Biochemist: The target is a bacterial TIGR02436 family protein: MSRKDFLLKCTISLKECNETLYWLDLLLKTNYITNSQYEILMKECSELRKLLISITKTTKESLNKI

The starting nanobody, numbered sequentially, is: QVQLQESGGGLVQAGGSLRLSCTASGRLSSTYVMGWFRQAPGKDREFVAAISSSGEFIDNAGSVKGRFTISRDNAKNTVYLQMNSLKPEDTAVYYCAALDLGRSVSVLYRLYWGQGTQVTVSS

The predicted pose of the binder on its target:
């Protein structure tokens, strides 16, 4: 796996995570999920977003040094 | 379909050290990120550190920089968190997490969590 390919996969995953946050809000507002389900999924997705931001930043910085 | 097993938590005096381990079993692709989060009582879970499957890309939260080191075993789906110069503020349940980047399904189906391991730092 190349470094550029890893960065691409991280970036795509981050975009999907942001889209998921949007869809969770919509699903709650339209009553497709309960408040309980929303809180669990939103928290997990938010924590995932933090991980992806962190590793994406580090990967970009590493590529700029090389 | 991925299970994460943490170990190495416990009670330690301030200034001491602990090493946490997390082993992934099941089917992770060749491209993934593993990391650690922690949750102190009454607080939200916070990011601690992450490492890529290759070991090349590492990041740490600012609150633990210089004290905690994340690493991985070259041959196994195992990561370690070496925690040095521990403070009472580091008391928390530490959760291992894994994100599989090689699958083409929704991101929530690619995120896995361990059950957590308690770290208690006494003054």
């Amino acid at each position: 796996m190349s470094r550029k390919d890893f960065l691409l996969k991280c970036t795509i995953s981050l975009k999907e995570c942001n889209e998921t946050l949007y869809w969770l809000d919509l699903l709650l507002k339209t009553n497709y999920i309960t408040n309980s389900q929303y809180e669990i999924l939103m928290k997990e997705c938010s924590e995932l977003r933090k991980l992806l931001i962190s590793i994406t930043k580090t990967t970009k910085e590493s590529l700029n040094k090389i | 379909q991925v299970q994460l097993q943490e170990s190495g938590g416990g009670l330690v005096q301030a200034g001491g050290s602990l090493r946490l381990s997390c082993t992934a079993s099941g089917r992770l692709s060749s491209t993934y990120v593993m990391g650690w989060f922690r949750q102190a009582p009454g607080k939200d879970r916070e990011f601690v550190a992450a490492i890529s499957s290759s070991g090349e890309f590492i990041d740490n939260a600012g609150s633990v920089k210089g004290r905690f080191t994340i690493s991985r075993d070259n041959a196994k789906n195992t990561v370690y968190l070496q925690m040095n110069s521990l403070k009472p503020e580091d008391t928390a349940v530490y959760y291992c997490a894994a994100l599989d980047l090689g699958r083409s399904v929704s991101v929530l189906y690619r995120l896995y969590w361990g059950q957590g391991t308690q770290v208690t730092v006494s003054s």

What is the site like?

Structural biologist: Almost entirely helical, with hydrophobic target residues such as Phe6, Leu48 and Ile55 among polar and charged ones. All structures and outcomes here are computed, with no experimental check. The starting nanobody, our first lead, has no reliable pose.

Biochemist: How does swapping the binder's threonine 31 to isoleucine, glutamate 56 to asparagine and phenylalanine 57 to tryptophan compare?

Structural biologist: It falls behind in predicted binding. Neither version docks convincingly, so contacts cannot explain these CDR1 and CDR2 swaps.

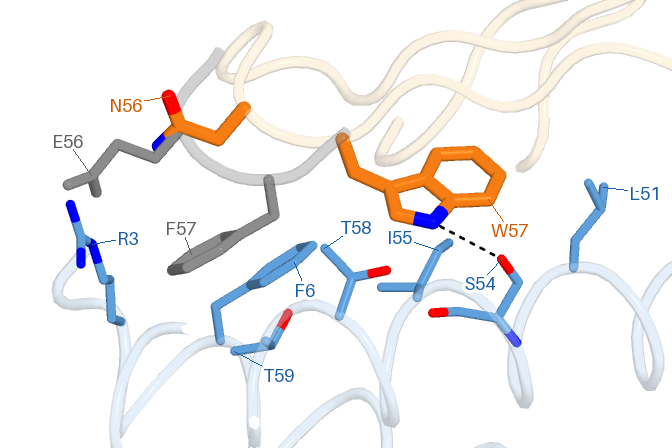
Phenylalanine 57 to tryptophan and glutamate 56 to asparagine with target Arg3, Phe6 and Ile55; old side chains are gray, new ones orange and target residues blue. Each close-up shows one of several predicted models, with close polar atoms joined by dashes; the text follows the consensus of the predictions, so the two can differ.

Biochemist: Your verdict on leucine 101 to isoleucine with arginine 110 to proline, in CDR3?

Structural biologist: A predicted hindrance, again without a trustworthy pose to interpret.

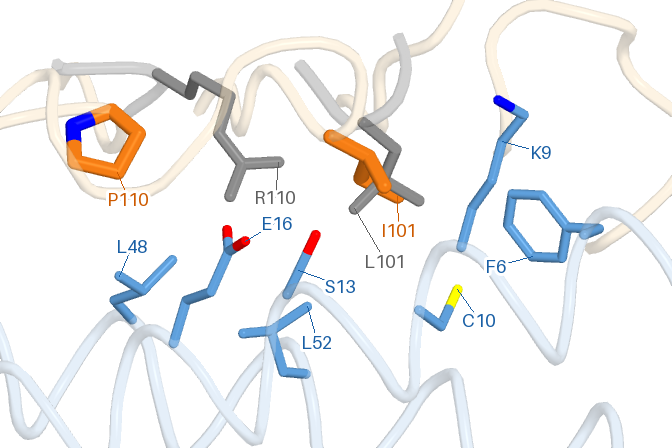
Leucine 101 to isoleucine and arginine 110 to proline, with target Phe6, Lys9 and Ser13.

Biochemist: Does phenylalanine 57 to proline bind more strongly?

Structural biologist: No, more weakly in the model. Proline restricts the CDR2 backbone, but the placement stays uncertain.

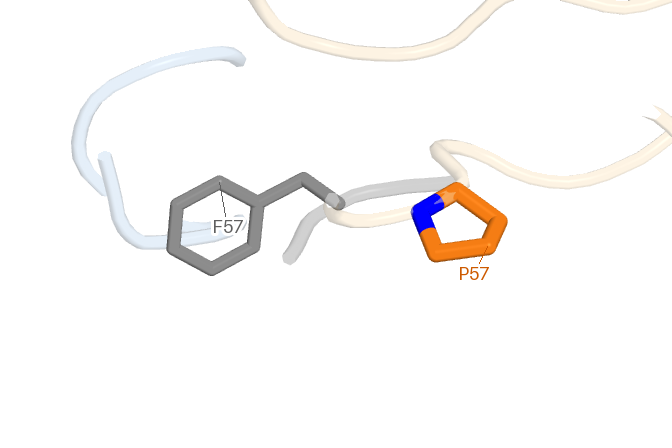
Phenylalanine 57 to proline, the old binder overlaid on the new pose, with no target residue nearby.

Biochemist: Do alanine 50 to valine and leucine 101 to alanine leave binding unchanged?

Structural biologist: No, predicted binding drops. With no settled pose, the cause is unclear.

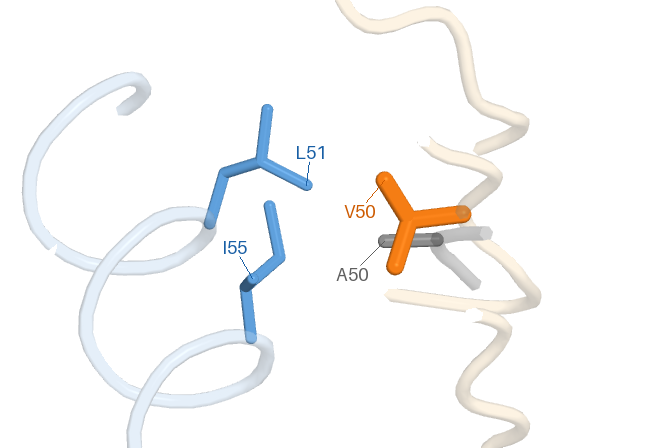
Alanine 50 to valine, with target Leu51 and Ile55.

Biochemist: Are leucine 99 to tyrosine, leucine 101 to proline and leucine 111 to isoleucine worth it?

Structural biologist: Probably, yes: a large gain is predicted, and this mutant becomes the current lead. A definite pose appears. In CDR3, Tyr99 hydrogen-bonds to target Ser13 and lies against target Leu48 and Leu52. Pro101 meets target Lys9 and Cys10, and Ile111 meets target Glu44 and Leu48. Covering those leucines plausibly anchors the loop, though no single swap can take the credit.

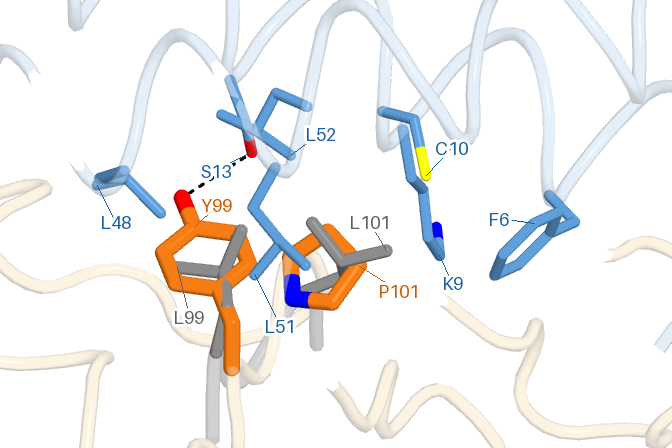
Leucine 99 to tyrosine and leucine 101 to proline, with target Lys9, Ser13, Leu48 and Leu52.

Biochemist: Is leucine 108 to proline an upgrade?

Structural biologist: No, a predicted downgrade. This CDR3 leucine rests on target Leu41, Glu44 and Cys45, while proline makes no lasting contact. Binder Val107 also leaves target Cys17 and Leu48, suggesting the loop shifts.

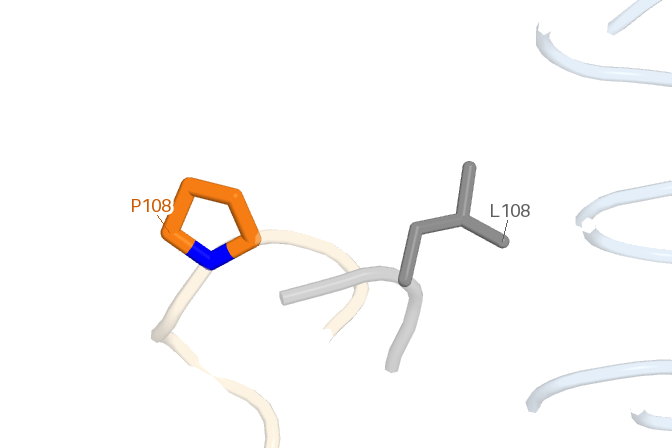
Leucine 108 to proline, the old binder overlaid on the new pose, with no target residue nearby.

Biochemist: How does tyrosine 99 to threonine with leucine 108 to asparagine stack up?

Structural biologist: Roughly level in predicted binding, so the current lead stays. Thr99 keeps target Leu48 and adds Leu51, but loses Leu52 and the Ser13 hydrogen bond. Asn108 disengages, and binder Val107 loses contacts again. Binder Thr31 and Phe57 now reach target Phe6, perhaps compensating.

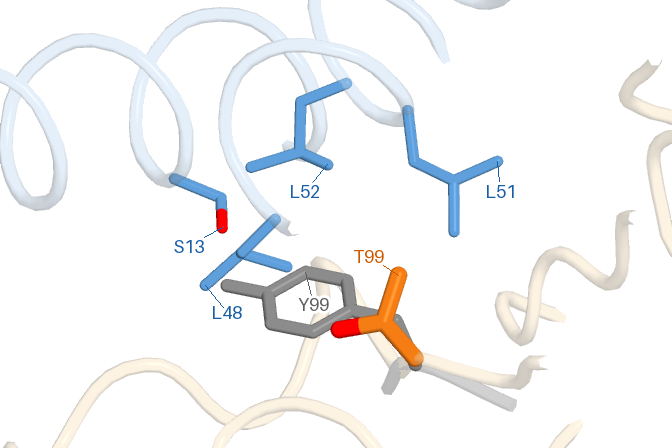
Tyrosine 99 to threonine, with target Ser13, Leu48, Leu51 and Leu52.

Biochemist: Serine 52 to glutamine: help or hindrance?

Structural biologist: A major hindrance, the model says. This CDR2 serine sits against target Phe6 and Ile55. With glutamine the pose becomes unreliable, perhaps because the longer side chain has no room.

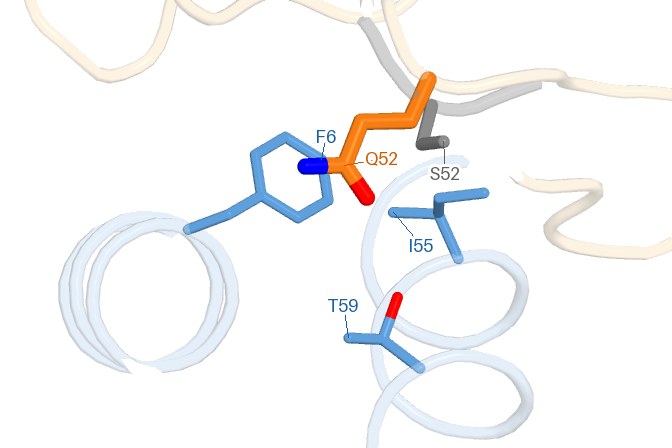
Serine 52 to glutamine, overlaid on the earlier pose, with target Phe6, Ile55 and Thr59.

Biochemist: Do valine 33 to threonine, serine 53 to lysine and tyrosine 99 to phenylalanine strengthen binding?

Structural biologist: No, predicted binding is far weaker, with no dependable pose. Val33 in CDR1 contacts target Phe6, Leu51 and Ile55, a greasy setting for threonine's hydroxyl. Lysine adds charge where Ser53 grazes target Phe6, and phenylalanine cannot hydrogen-bond to target Ser13. Any of these could contribute.

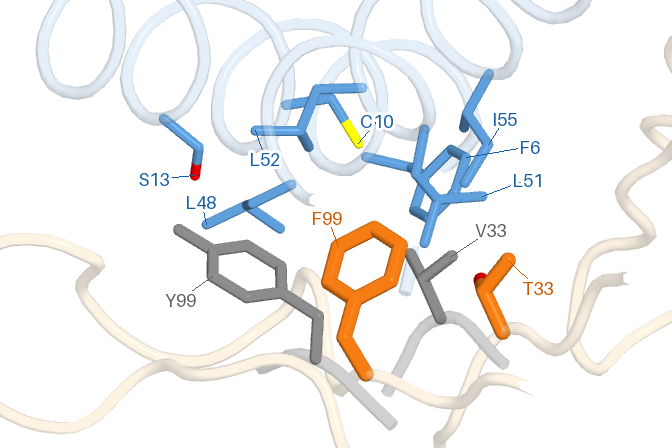
Tyrosine 99 to phenylalanine and valine 33 to threonine, with target Phe6, Ser13, Leu51 and Ile55.

Biochemist: Does glutamate 56 to aspartate leave binding as it is?

Structural biologist: No, computed binding falls sharply and the pose is lost. Glu56 lies along target Arg3 and forms a salt bridge with it. Aspartate keeps the charge but is one carbon shorter, so reach may matter.

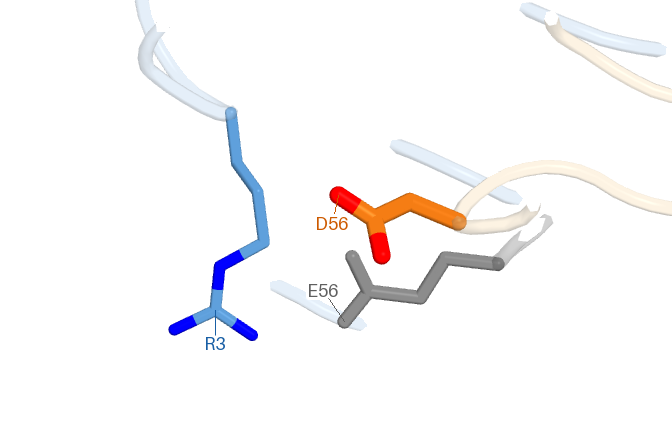
Glutamate 56 to aspartate, overlaid on the earlier pose, with target Arg3.

Biochemist: Is phenylalanine 57 to aspartate worth making?

Structural biologist: Probably: a gain is predicted, making this the current lead. Phenylalanine only rests against target Arg3, Thr59 and Ser62. Aspartate keeps the Thr59 contact, forms a salt bridge with Arg3 and hydrogen-bonds to Ser62, which seems to suit this polar patch better. Binder Ser53 also settles onto target Phe6, and the backbone of binder Ile58 hydrogen-bonds to target Thr58.

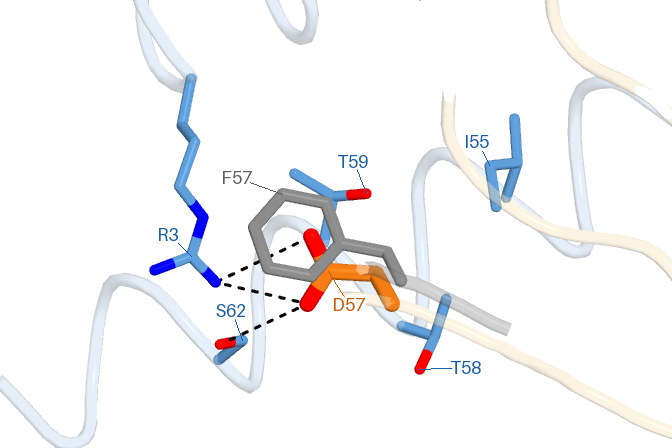
Phenylalanine 57 to aspartate, with target Arg3, Thr59 and Ser62.

Biochemist: Are alanine 50 to phenylalanine, glycine 102 to aspartate and valine 107 to tyrosine an upgrade?

Structural biologist: No, a modelled downgrade. Phe50 extends alanine's contact with target Ile55 to Leu51, Ser54 and Thr58, and Asp102 sits closer against target Lys9. But Tyr107 gives up valine's hold on target Glu16, Cys17 and Leu48, while binder Val33 loses target Leu51 and binder Ser52 loses target Ile55. Despite new hydrogen bonds elsewhere, the added bulk may disturb the fit.

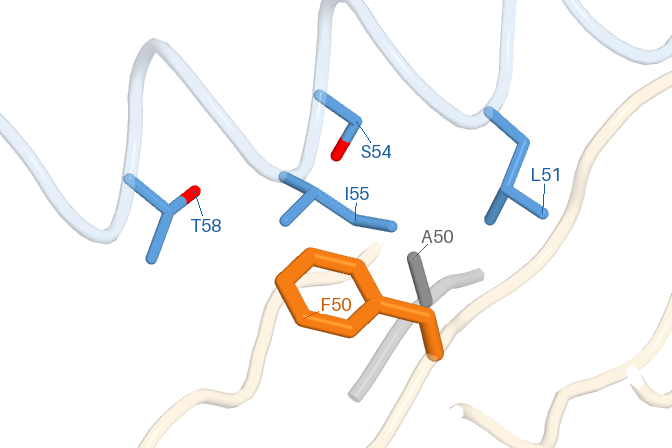
Alanine 50 to phenylalanine, with target Leu51, Ser54, Ile55 and Thr58.

Biochemist: Where does isoleucine 58 to threonine with proline 101 to leucine stand against the current lead?

Structural biologist: Ahead in predicted binding, so it takes over. Binder Thr58 keeps the backbone hydrogen bond to target Thr58, and the restored Leu101 touches target Phe6, Lys9 and Cys10, as proline does. Binder Asp44 loses its salt bridge to target Lys43. These contacts don't explain the gain.

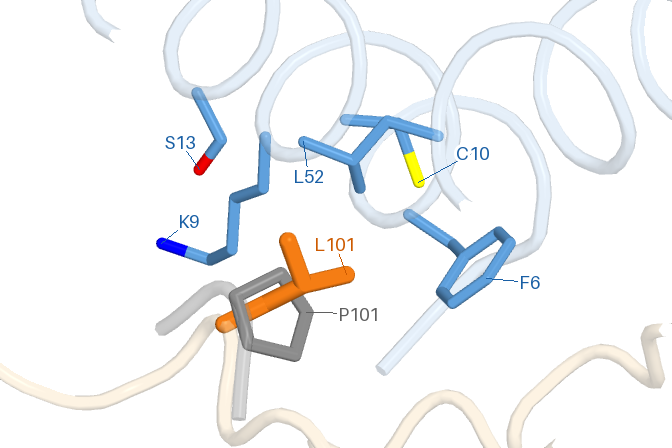
Proline 101 to leucine, with target Phe6, Lys9 and Cys10.

Biochemist: And your verdict on serine 52 to proline?

Structural biologist: A severe predicted hindrance. Proline still touches target Phe6 and Ile55, but its neighbors suffer: binder Ser53 slips off target Phe6, binder Glu56 stops lying along target Arg3, and binder Thr58 loses its backbone hydrogen bond. The rigid ring probably distorts CDR2.

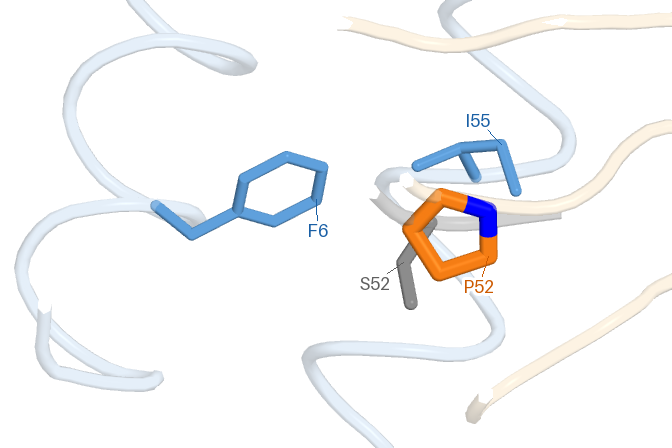
Serine 52 to proline, with target Phe6 and Ile55.

Biochemist: Does serine 53 to tryptophan with tyrosine 99 to leucine bind more tightly?

Structural biologist: No, less tightly by prediction. Trp53 adds target Met1 to serine's Phe6 contact, but Leu99 keeps only target Leu52, losing Leu48. Amid gains elsewhere, binder Glu56 loses its packing against target Arg3, and binder Asp59 against target Thr58. Either swap could be responsible.

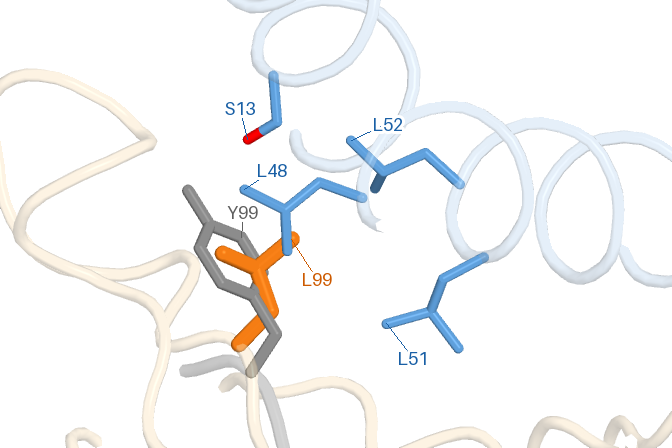
Tyrosine 99 to leucine, with target Ser13, Leu48, Leu51 and Leu52.

Biochemist: Is binding unchanged by threonine 31 to phenylalanine with glycine 35 to proline?

Structural biologist: No, it is predicted to drop steeply. Phe31 spreads from target Met1 onto Asp5, Phe6 and Lys9, and Pro35 presses on target Leu51, which glycine only brushes. Yet binder Val33 and Ala50 lose target Ile55, and binder Phe37 loses target Leu51. The new contacts seem to come at the expense of central packing.

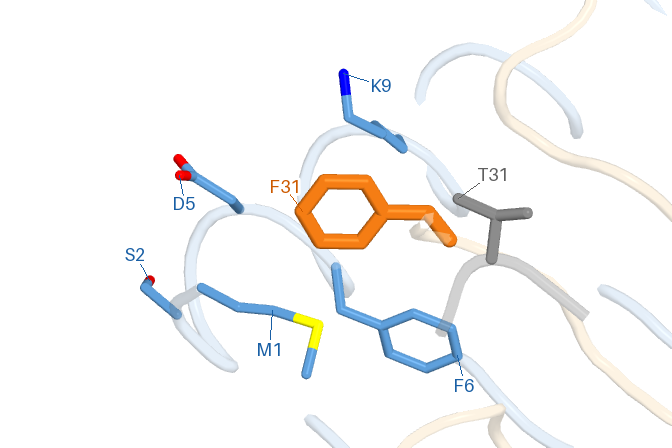
Threonine 31 to phenylalanine, with target Met1, Asp5, Phe6 and Lys9.

Biochemist: Are serine 53 to isoleucine and threonine 58 to tyrosine worthwhile?

Structural biologist: Probably not; a large fall is predicted. Ile53 has less contact with target Phe6 than serine does. Tyr58 merely skims target Ile55 and Thr58, without the backbone hydrogen bond, and binder Ser52 leaves target Ile55. The larger side chains may push CDR2 away.

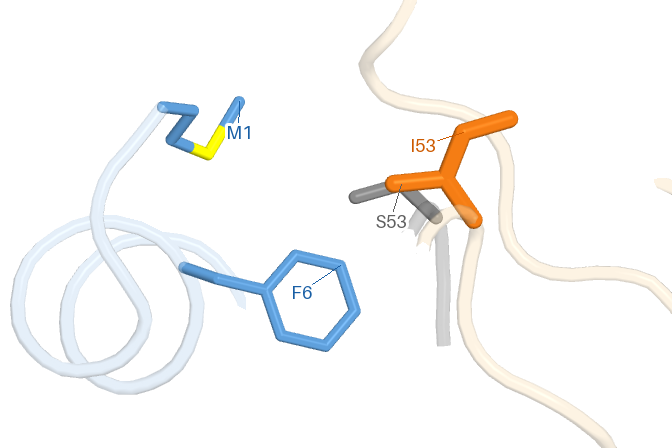
Serine 53 to isoleucine, with target Met1 and Phe6.

Biochemist: Is serine 30 to glycine an upgrade?

Structural biologist: More of a sidegrade in the prediction, and it isn't kept. This CDR1 serine hardly reaches target Met1, so glycine has little to lose. Binder Thr31 picks up target Phe6.

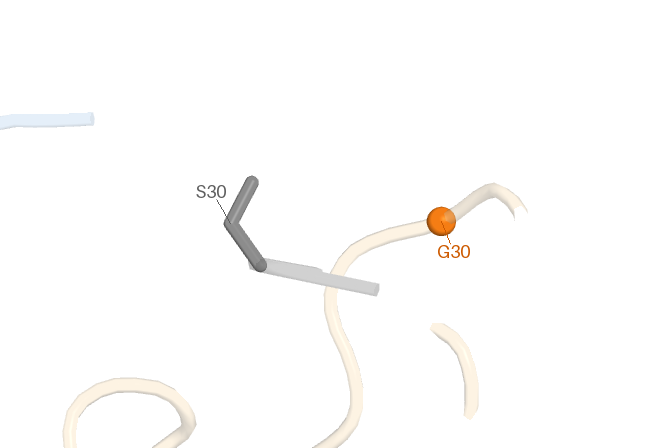
Serine 30 to glycine, the old binder overlaid on the new pose, with no target residue nearby.

Biochemist: Which design is best overall?

Structural biologist: The one with Asp57, Thr58, Tyr99 and Ile111, and Leu101 restored. It has a confident modelled interface and is predicted to bind far better than the start: QVQLQESGGGLVQAGGSLRLSCTASGRLSSTYVMGWFRQAPGKDREFVAAISSSGEDTDNAGSVKGRFTISRDNAKNTVYLQMNSLKPEDTAVYYCAAYDLGRSVSVLYRIYWGQGTQVTVSS

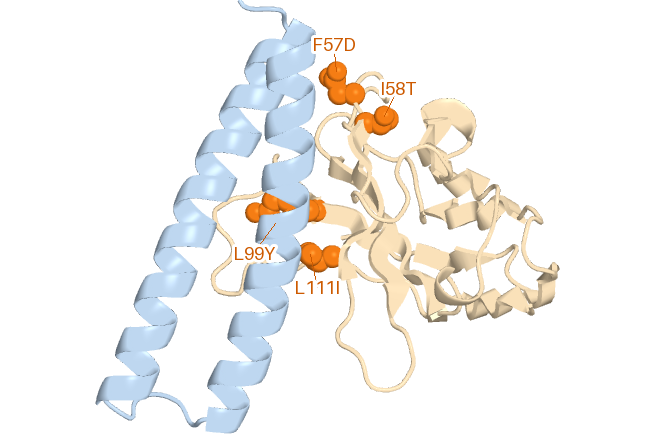
The final complex, target pale blue and binder pale orange, with side chains that differ from the start as orange spheres.

Biochemist: So what does this target want?

Structural biologist: The predictions favor hydrophobic cover in the center: binder Val33, Phe37, Phe47 and Ala50 over target Leu51 and Ile55, binder Tyr99, Tyr109 and Ile111 around target Leu48, and binder Leu101 against target Phe6. Tyrosine may not be essential at binder position 99, since a threonine mutant holds level.

At the edges they favor complementary charge: binder Glu56, with its full length, and Asp57 for target Arg3, binder Asp59 for target Lys57, and binder Arg45 for target Glu47. They also favor a small serine at binder position 52 and an intact backbone hydrogen bond from binder position 58.

Avoid proline at binder positions 52 and 108, and be wary of bulk at 31, 35, 50, 53 and 58, though those enlargements appear only in combinations. Extra contacts seem to offer little when they displace the central packing.